Side-chain substitutions in an antibody Fv directed at a Rhizophagus SAM domain-containing protein

A glutamate stands out in the target site, taking a hydrogen bond from the starting antibody's heavy chain and forming a salt bridge with its light chain. It lies on a helix of a SAM domain-containing protein from Rhizophagus.

Target sequence: MSSSASTSTDPLFEEVKGYSTEQLITYLQTKIFNFKENDFTILRNQRINGQAIVTMTQKEFSNPPFNFIYELARNLSNLIARLNNQNTSYKCLD

Starting Fv: VH: QVQLQQSGAELVRPGVSVRISCKGSGYTFTDYFMHWVKQSHAKSLEWIGVIDPEKGQTRFNQKFTGKATMTVDKSSSTAYMELARLTSEDSAIYYCARLYHVYLDYWGQGTSVTVSS VL: DIVMTQSHKFMSTSVGDRVSITCKASQDIYNGLAWYQQKPGQSPKLLIYWASKRYTGVPDRFTGSGSGTDYTLTISSVQAEDLALYYCQQFYSSTWTFGGGTKLEIK

The predicted pose of the binder on its target:
């Protein structure tokens, strides 16, 4: 299991969930993921905002209309899983 | 008590290369991307680039491609930036700064590089 | 590259005054803007991110506002310790750029 360098640097789940599409893309660009410009165009065209992306799966990223390459889809899925674990871990503390 | 401690001032002649170090302490070094920023003596700020200290992957401002290179040494929690073939235009203060979320929350004290003929 | 313009290089004010520092982007940056303060002899320090969100520990007198291309940092009651250079910076694009800086002088 490969640990991401950004695990402790992720923003709060609720902050990401509130992002507009442009804020989400801005945040994603701070990650050294293998994005191409067309990937961002797809996110814009589908109006994916923070509320939407935190519910998305690797399978959704890999299929139409996104068709992201495996590496990008996995990186996004892992980020989303980490963000959701913040919420779950908070509930499980004490 | 996050600290970024940079190497000392450099006075060098044109054409030489210099390597600046930035040691991170008080946090898990590989969890935070490291950025480098140039401040000219006219006080203008320029973003140089970013390194993922876990994977060693980098992204550069195109203006600095071929001028700057970035590396890390995980075992010493130290980031490095090398500036090649220095000219008087490279005389500046260089900062390392830690990325948190979308902003630079902690900065090194700066390293002055002076290139004199 | 996105050009960030701070039209005033110098501003002079008195303790207790309200001052506003402006920053204009060459295109929409969708609030992807930070403000940094650099006191004499120090490194820059973050004040504001996402155009209006105050960083932890930053006094309430610092307020960020604006949208689109036009952004403002307001200090509601300037204090002597606010003598500094103030920079806006966009983080919207993959190449980050800074404004030219505004030096706030306390008379």
């Amino acid at each position: 299991m490969s640990s991401s360098a950004s695990t402790s640097t992720d923003p709060l789940f609720e902050e990401v969930k509130g992002y507009s599409t442009e804020q989400l893309i801005t945040y994603l660009q701070t990650k050294i993921f293998n994005f191409k410009e067309n990937d961002f165009t797809i996110l814009r065209n589908q109006r994916i905002n923070g509320q939407a992306i935190v519910t998305m799966t690797q399978k959704e990223f890999s299929n139409p209309p996104f068709n992201f390459i495996y590496e990008l889809a996995r990186n996004l899925s892992n980020l989303i899983a980490r963000l959701n674990n913040q919420n779950t871990s908070y509930k499980c503390l004490d | 008590q996050v600290q970024l401690q940079q190497s000392g001032a450099e006075l060098v002649r044109p054409g030489v290369s210099v390597r600046i170090s930035c040691k991170g302490s008080g946090y898990t070094f590989t969890d935070y991307f490291m950025h480098w920023v140039k401040q000219s003596h006219a006080k203008s700020l320029e973003w140089i680039g970013v390194i993922d200290p876990e994977k060693g992957q980098t992204r550069f401002n195109q203006k600095f491609t071929g001028k700057a290179t970035m590396t890390v040494d995980k075992s010493s929690s130290t980031a490095y930036m090398e500036l090649a073939r220095l000219t008087s235009e490279d005389s500046a203060i260089y900062y390392c700064a830690r990325l948190y979320h979308v902003y630079l929350d902690y900065w090194g004290q700066g390293t002055s590089v002076t290139v004199s003929s | 590259d996105i050009v960030m313009t701070q039209s005033h290089k110098f501003m002079s004010t008195s303790v207790g005054d309200r001052v506003s520092i402006t920053c204009k982007a060459s295109q929409d940056i969708y609030n992807g803007l930070a403000w940094y303060q650099q006191k004499p002899g120090q490194s820059p320090k973050l004040l504001i991110y996402w155009a209006s969100k105050r960083y932890t520990g930053v006094p309430d007198r610092f307020t960020g506002s604006g949208s689109g291309t036009d952004y403002t940092l307001t200090i509601s009651s300037v204090q002597a310790e606010d003598l500094a250079l103030y920079y806006c910076q966009q983080f919207y694009s993959s190449t980050w750029t800074f404004g030219g800086g505004t030096k706030l002088e306390i008379k």

All structures and binding outcomes here are computed predictions, and none has been measured. Numbering runs sequentially along each chain and follows no antibody scheme. Binder residues are labelled heavy or light, and each mutant is made from the running best, initially the starting Fv.

Mutant 1. Against the target, the light Y92N mutant is predicted to perform worse than the running best. In CDR-L3, light Tyr92 rests against target Glu22 and hydrogen bonds to it and to target Arg44. Asparagine yields no reliable pose. It can form hydrogen bonds too, but probably lacks the reach and packing surface of the ring.

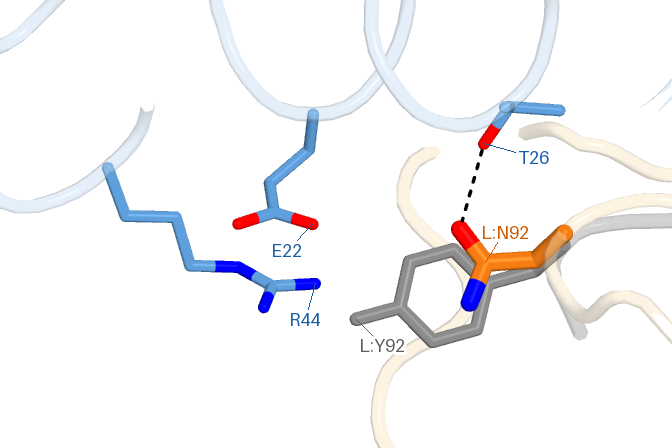
Light Y92N is shown near target Glu22, Thr26 and Arg44, with the old side chain gray, the new one orange and the target's residues blue. The close-ups each come from a single predicted structure, whose polar contacts are dashed; the discussion ignores those that don't recur across predictions.

Mutant 2. As a result of heavy Y100A, predicted affinity increases. The CDR-H3 tyrosine only grazes target Ser8, whereas alanine packs against target Thr9. Neighbouring heavy His101 gains hydrogen bonds to the backbone of target Thr9 and Asp10, which suggests that removing the ring lets the main chains approach each other. This mutant becomes the running best.

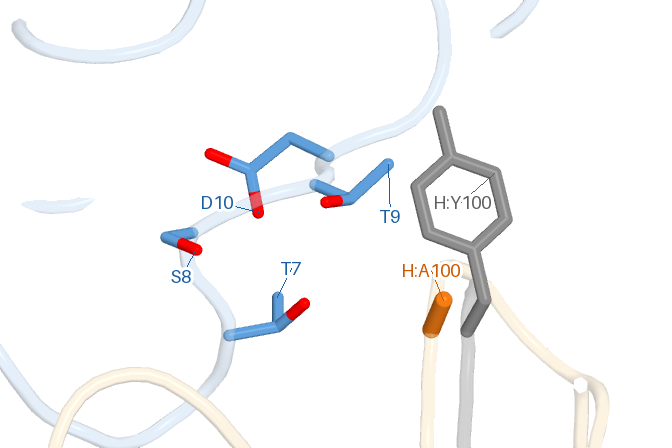
Heavy Y100A is shown with target Thr7, Ser8, Thr9 and Asp10.

Mutant 3. In the model, light W50Y renders the binder far less sticky toward the target. Light Trp50, in CDR-L2, lies across target Tyr19, Gln23 and Thr26, and with tyrosine the complex cannot be placed with confidence. Aromatic character alone appears insufficient, perhaps because this patch needs the broader face of tryptophan.

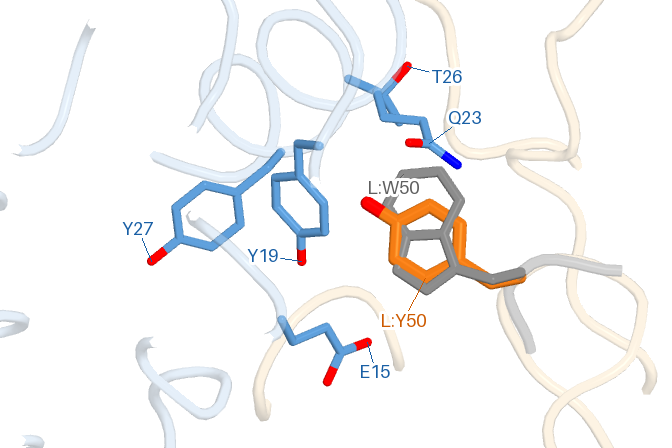
Light W50Y is shown with target Glu15, Tyr19, Gln23, Thr26 and Tyr27.

Mutant 4. Predicted binding after heavy A100M, light Y30S and light F91Y is worse than that of the running best. Light positions 30 and 91 keep their packing against target Glu22 and Thr26, respectively. Heavy Met100 trades packing against target Thr9 for a faint contact with target Ser8, and heavy His101 loses its main-chain hydrogen bond with that threonine. Renewed bulk in CDR-H3 may contribute, but none of the substitutions is tested alone.

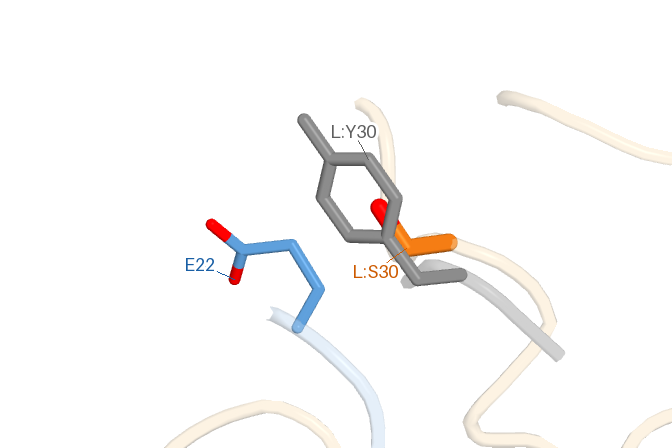
Light Y30S is shown with target Glu22.

Mutant 5. The heavy L99I mutant is expected to perform worse against the target than the running best. Isoleucine packs against target Thr30, which the CDR-H3 leucine only brushes, but the backbone of light Ser94 loses its hydrogen bond to target Gln29. Branching closer to the main chain may alter how the loops sit, costing more than the new packing returns.

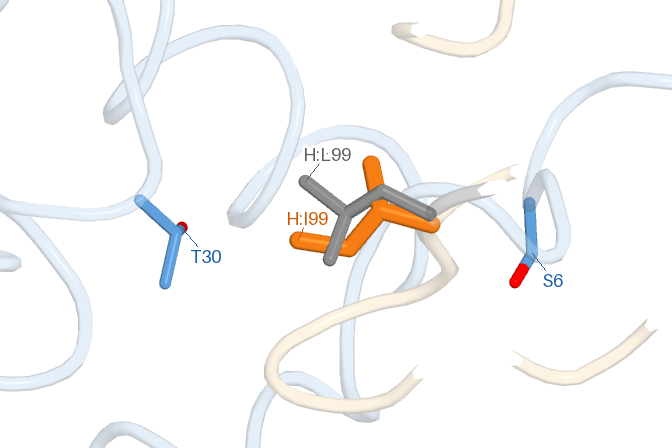
Heavy L99I is shown with target Ser6 and Thr30.

Mutant 6. With light W50Q, computed affinity decreases sharply. The substitution removes the indole that covers target Tyr19, Gln23 and Thr26, and no dependable pose emerges. A flexible amide thus fares poorly, as tyrosine does, supporting the inference that a large, flat side chain matters here.

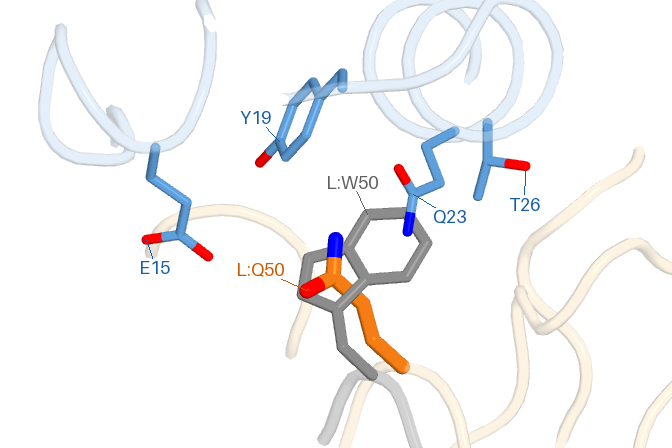
Light W50Q is shown with target Glu15, Tyr19, Gln23 and Thr26.

Mutant 7. Heavy T58Y leaves the modelled binder about as sticky toward the target as before. At this CDR-H2 position, threonine and tyrosine both make only marginal contact with target Ile32, so the added ring seems to find little to engage. The substitution is not carried forward.

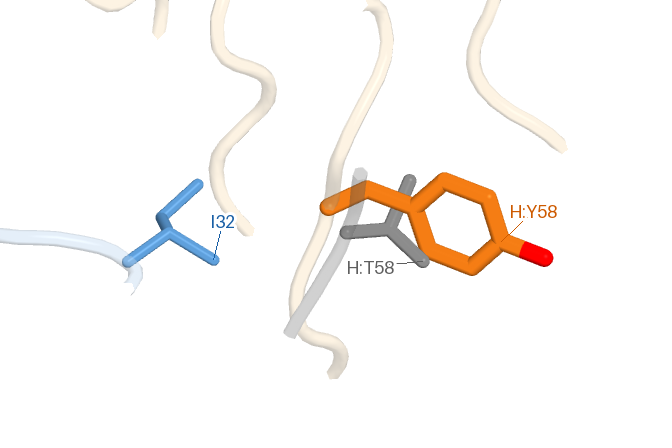
Heavy T58Y is shown with target Ile32.

Mutant 8. Predicted binding after heavy H101L is better than that of the running best. The CDR-H3 histidine lies against target Thr9, Asp10 and Pro11 and hydrogen bonds to the backbone there. With leucine the pose shifts, and the side chain packs against target Glu15 and Tyr27. Light Tyr49, a framework residue, gains packing and a hydrogen bond with target Glu15. In exchange, heavy Tyr32 leaves target Thr9, while target Glu22 loses its packing with light Tyr30 and its hydrogen bond from light Tyr92. Leucine plausibly suits the target's tyrosine ring and the aliphatic part of its glutamate well enough to help offset these losses. It joins heavy Y100A in the running best.

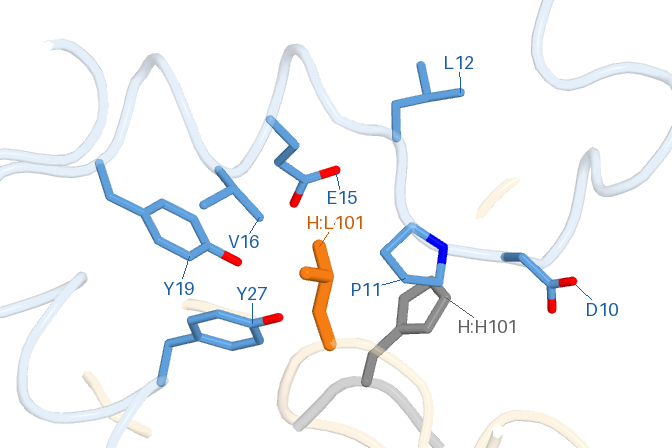
Heavy H101L is shown with target Asp10, Pro11, Leu12, Glu15, Val16, Tyr19 and Tyr27.

Mutant 9. The mutant combining heavy T30S, heavy R98Y and heavy V102F is predicted to perform far worse than the running best. Of the original residues, only heavy Val102 in CDR-H3 makes steady contact, against target Tyr27, and the mutant has no trustworthy pose. Phenylalanine may crowd that tyrosine, or losing heavy Arg98 may disturb the base of the loop, but the effects cannot be separated.

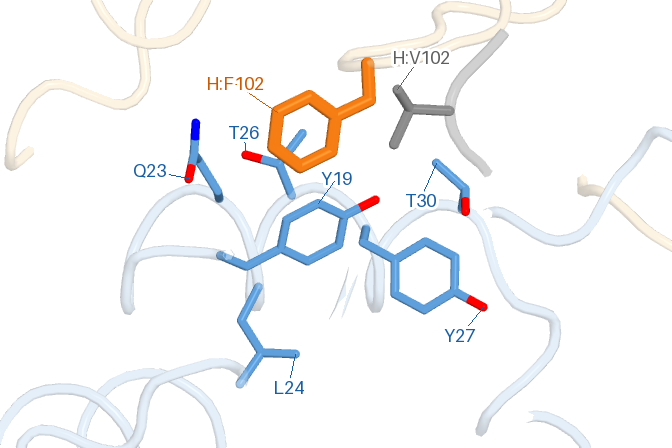
Heavy V102F is shown with target Tyr19, Gln23, Leu24, Thr26, Tyr27 and Thr30.

Mutant 10. As a result of light F91M, modelled affinity decreases. The CDR-L3 phenylalanine packs against target Thr26, which methionine scarcely reaches. Light Tyr49 loses its hold on target Glu15, and heavy Lys55 its hydrogen bond to target Asn75. These losses come with new packing between light Tyr30 and target Glu22, and with hydrogen bonds from light Trp50 to target Glu15 and from light Tyr92 to target Arg44. The rigid ring may seat the interface better than a flexible chain does.

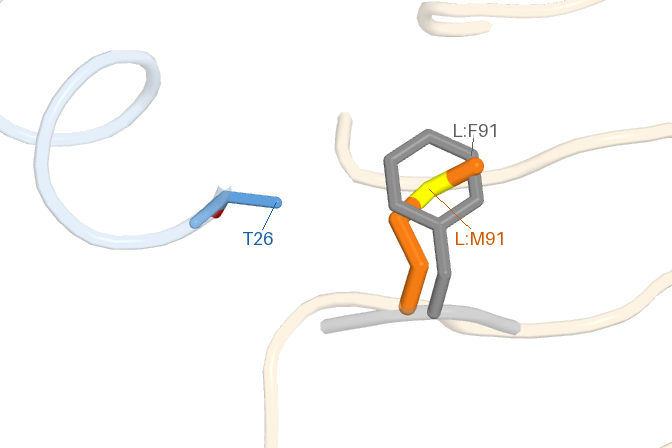
Light F91M is shown with target Thr26.

Mutant 11. Together, heavy D31S, heavy Y103W and light S94L are predicted to make the binder less sticky toward the target. Heavy Ser31 skims target Arg82 and heavy Trp103 packs against target Leu12 and Glu15, where their predecessors make no steady contact. Light Leu94 also closes on target Gln29. However, light Tyr49 loses its contacts with target Glu15, and heavy Arg59 its hydrogen bond to the backbone of target Lys31. The added bulk may displace more useful interactions, though no single substitution can be blamed.

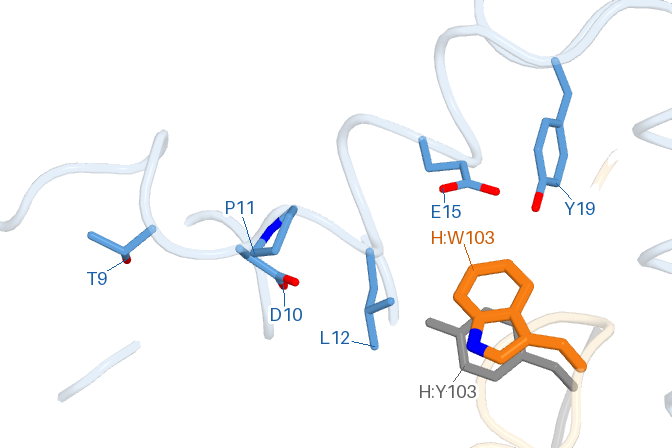
Heavy Y103W is shown with target Thr9, Asp10, Pro11, Leu12, Glu15 and Tyr19.

Mutant 12. Computed binding after light F91H is far worse than that of the running best. Histidine replaces the phenyl ring against target Thr26 with a smaller, more polar one, and the resulting pose is uncertain. Taken with the methionine result, this suggests a preference for a side chain that is both aromatic and hydrophobic.

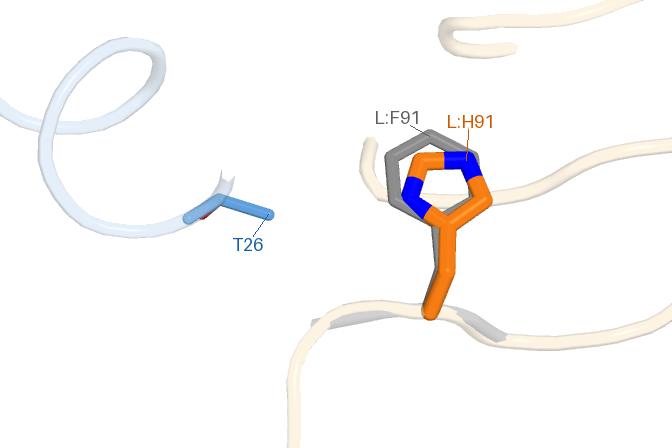
Light F91H is laid onto the earlier design's pose, with target Thr26.

Mutant 13. Against the target, the mutant carrying heavy T30P, heavy V102F and light Y92D is expected to perform far worse than the running best. Beforehand, heavy Thr30 has no stable contact, heavy Val102 packs against target Tyr27, and light Tyr92 only grazes target Thr26 and Gln29. The mutant's contacts cannot be assigned reliably. Heavy V102F again accompanies a large loss, but the proline's backbone constraint or the aspartate's charge could also be responsible.

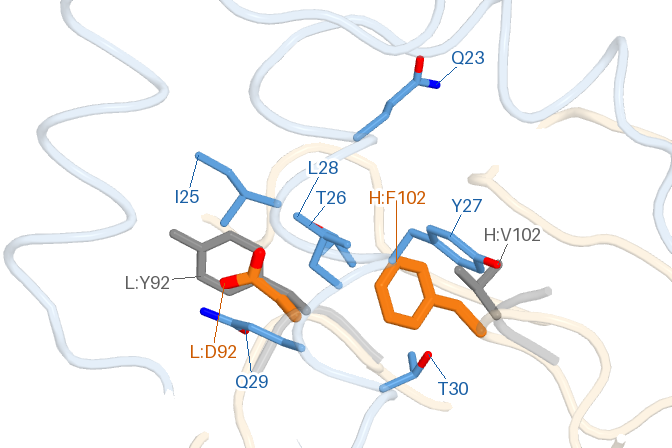
Heavy V102F and light Y92D are laid onto the earlier design's pose, with target Gln23 and Ile25 through Thr30.

Mutant 14. With heavy D105F, predicted affinity falls steeply. Neither side chain makes steady contact with the target, yet target Glu15 loses its packing with light Tyr49 and its salt bridge with light Lys53. The effect appears indirect: the aspartate may help position CDR-H3 against the light chain in a way that a bulky hydrophobic ring cannot.

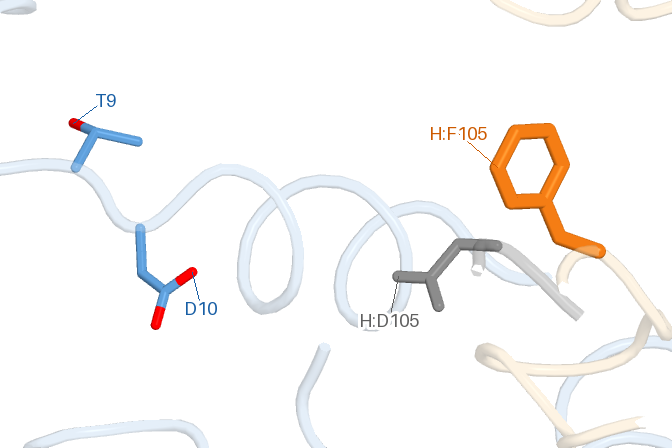
Heavy D105F is shown with target Thr9 and Asp10.

Mutant 15. In the model, light S93A renders the binder neither clearly more nor less sticky toward the target. Serine and alanine at this CDR-L3 position both touch target Gln29 only lightly, so the hydroxyl seems to contribute little. The running best keeps its serine.

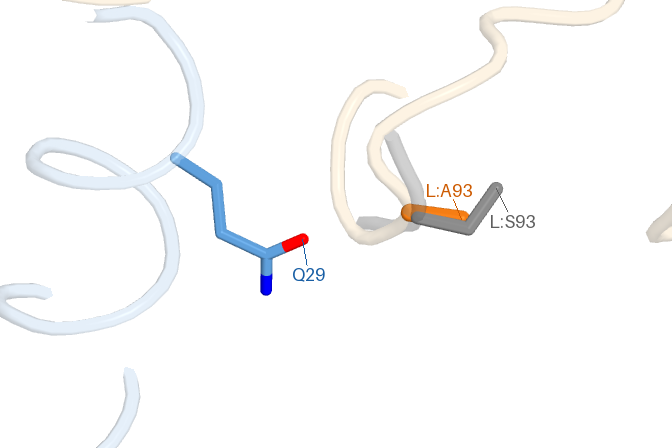
Light S93A is shown with target Gln29.

Mutant 16. Predicted binding after heavy Y32W, light Y30K and light S94T is better than that of the running best. Neither replaced tyrosine is in steady contact in the shifted pose. Heavy Trp32 in CDR-H1 now packs against target Leu12, light Lys30 in CDR-L1 just reaches target Glu22, and light Thr94 packs against target Gln29, which serine only brushes. Heavy Leu101 gains a backbone hydrogen bond to target Thr30, while heavy Val50 loses its packing against target Ile32. The larger ring and the added methyl group plausibly fill gaps, but the gain belongs to the set, which is carried forward whole.

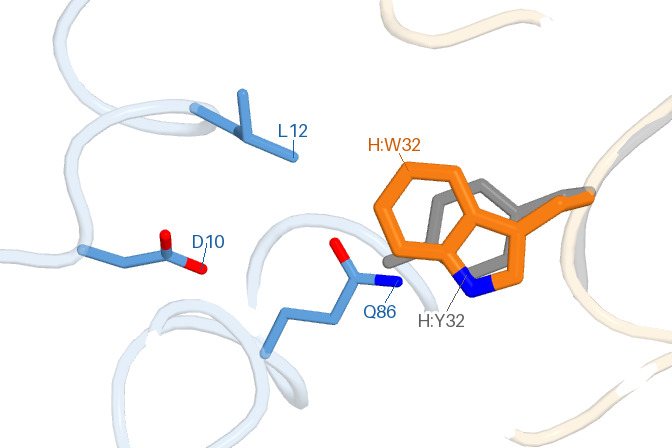
Heavy Y32W is shown with target Asp10, Leu12 and Gln86.

The best design overall is mutant 16, which carries heavy Y32W, Y100A and H101L with light Y30K and S94T. It is predicted to bind far better than the starting Fv, and its interface is modelled with confidence.

Final Fv: VH: QVQLQQSGAELVRPGVSVRISCKGSGYTFTDWFMHWVKQSHAKSLEWIGVIDPEKGQTRFNQKFTGKATMTVDKSSSTAYMELARLTSEDSAIYYCARLALVYLDYWGQGTSVTVSS VL: DIVMTQSHKFMSTSVGDRVSITCKASQDIKNGLAWYQQKPGQSPKLLIYWASKRYTGVPDRFTGSGSGTDYTLTISSVQAEDLALYYCQQFYSTTWTFGGGTKLEIK

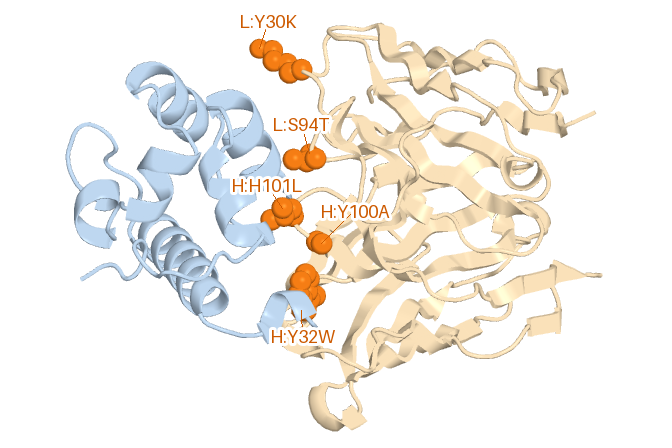
The whole final complex is shown with the target pale blue, the binder pale orange and the side chains that differ from the start as orange spheres.

For this target, the predictions favor hydrophobic packing across the helical surface. On the light chain, they favor the broad ring of Trp50 over target Tyr19, Gln23 and Thr26, and the nonpolar ring of Phe91 against target Thr26. In CDR-H3 they favor aliphatic side chains: heavy Leu99 at target Thr30, a small heavy Ala100, heavy Leu101 against target Leu12, Glu15 and Tyr27, and heavy Val102 beside that same tyrosine. Heavy Trp32 at target Leu12 and light Thr94 at target Gln29 are favored as a set with light Lys30.

Polar contacts complete the modelled interface. Heavy Asp31 forms a salt bridge with target Arg82, and hydrogen bonds link light Tyr49 to target Glu15, heavy Lys55 to target Asn75, and heavy Arg59 to the backbone of target Gln29.

The predictions disfavor smaller replacements for light Trp50, flexible or polar ones for light Phe91, isoleucine for heavy Leu99, phenylalanine for heavy Asp105 and, at least in the starting pose, asparagine for light Tyr92. Heavy V102F is suspect, though seen only in combinations. Added contacts alone do not ensure a predicted gain, and once light Tyr49 engages target Glu15, every mutant that loosens this contact is predicted to bind less well.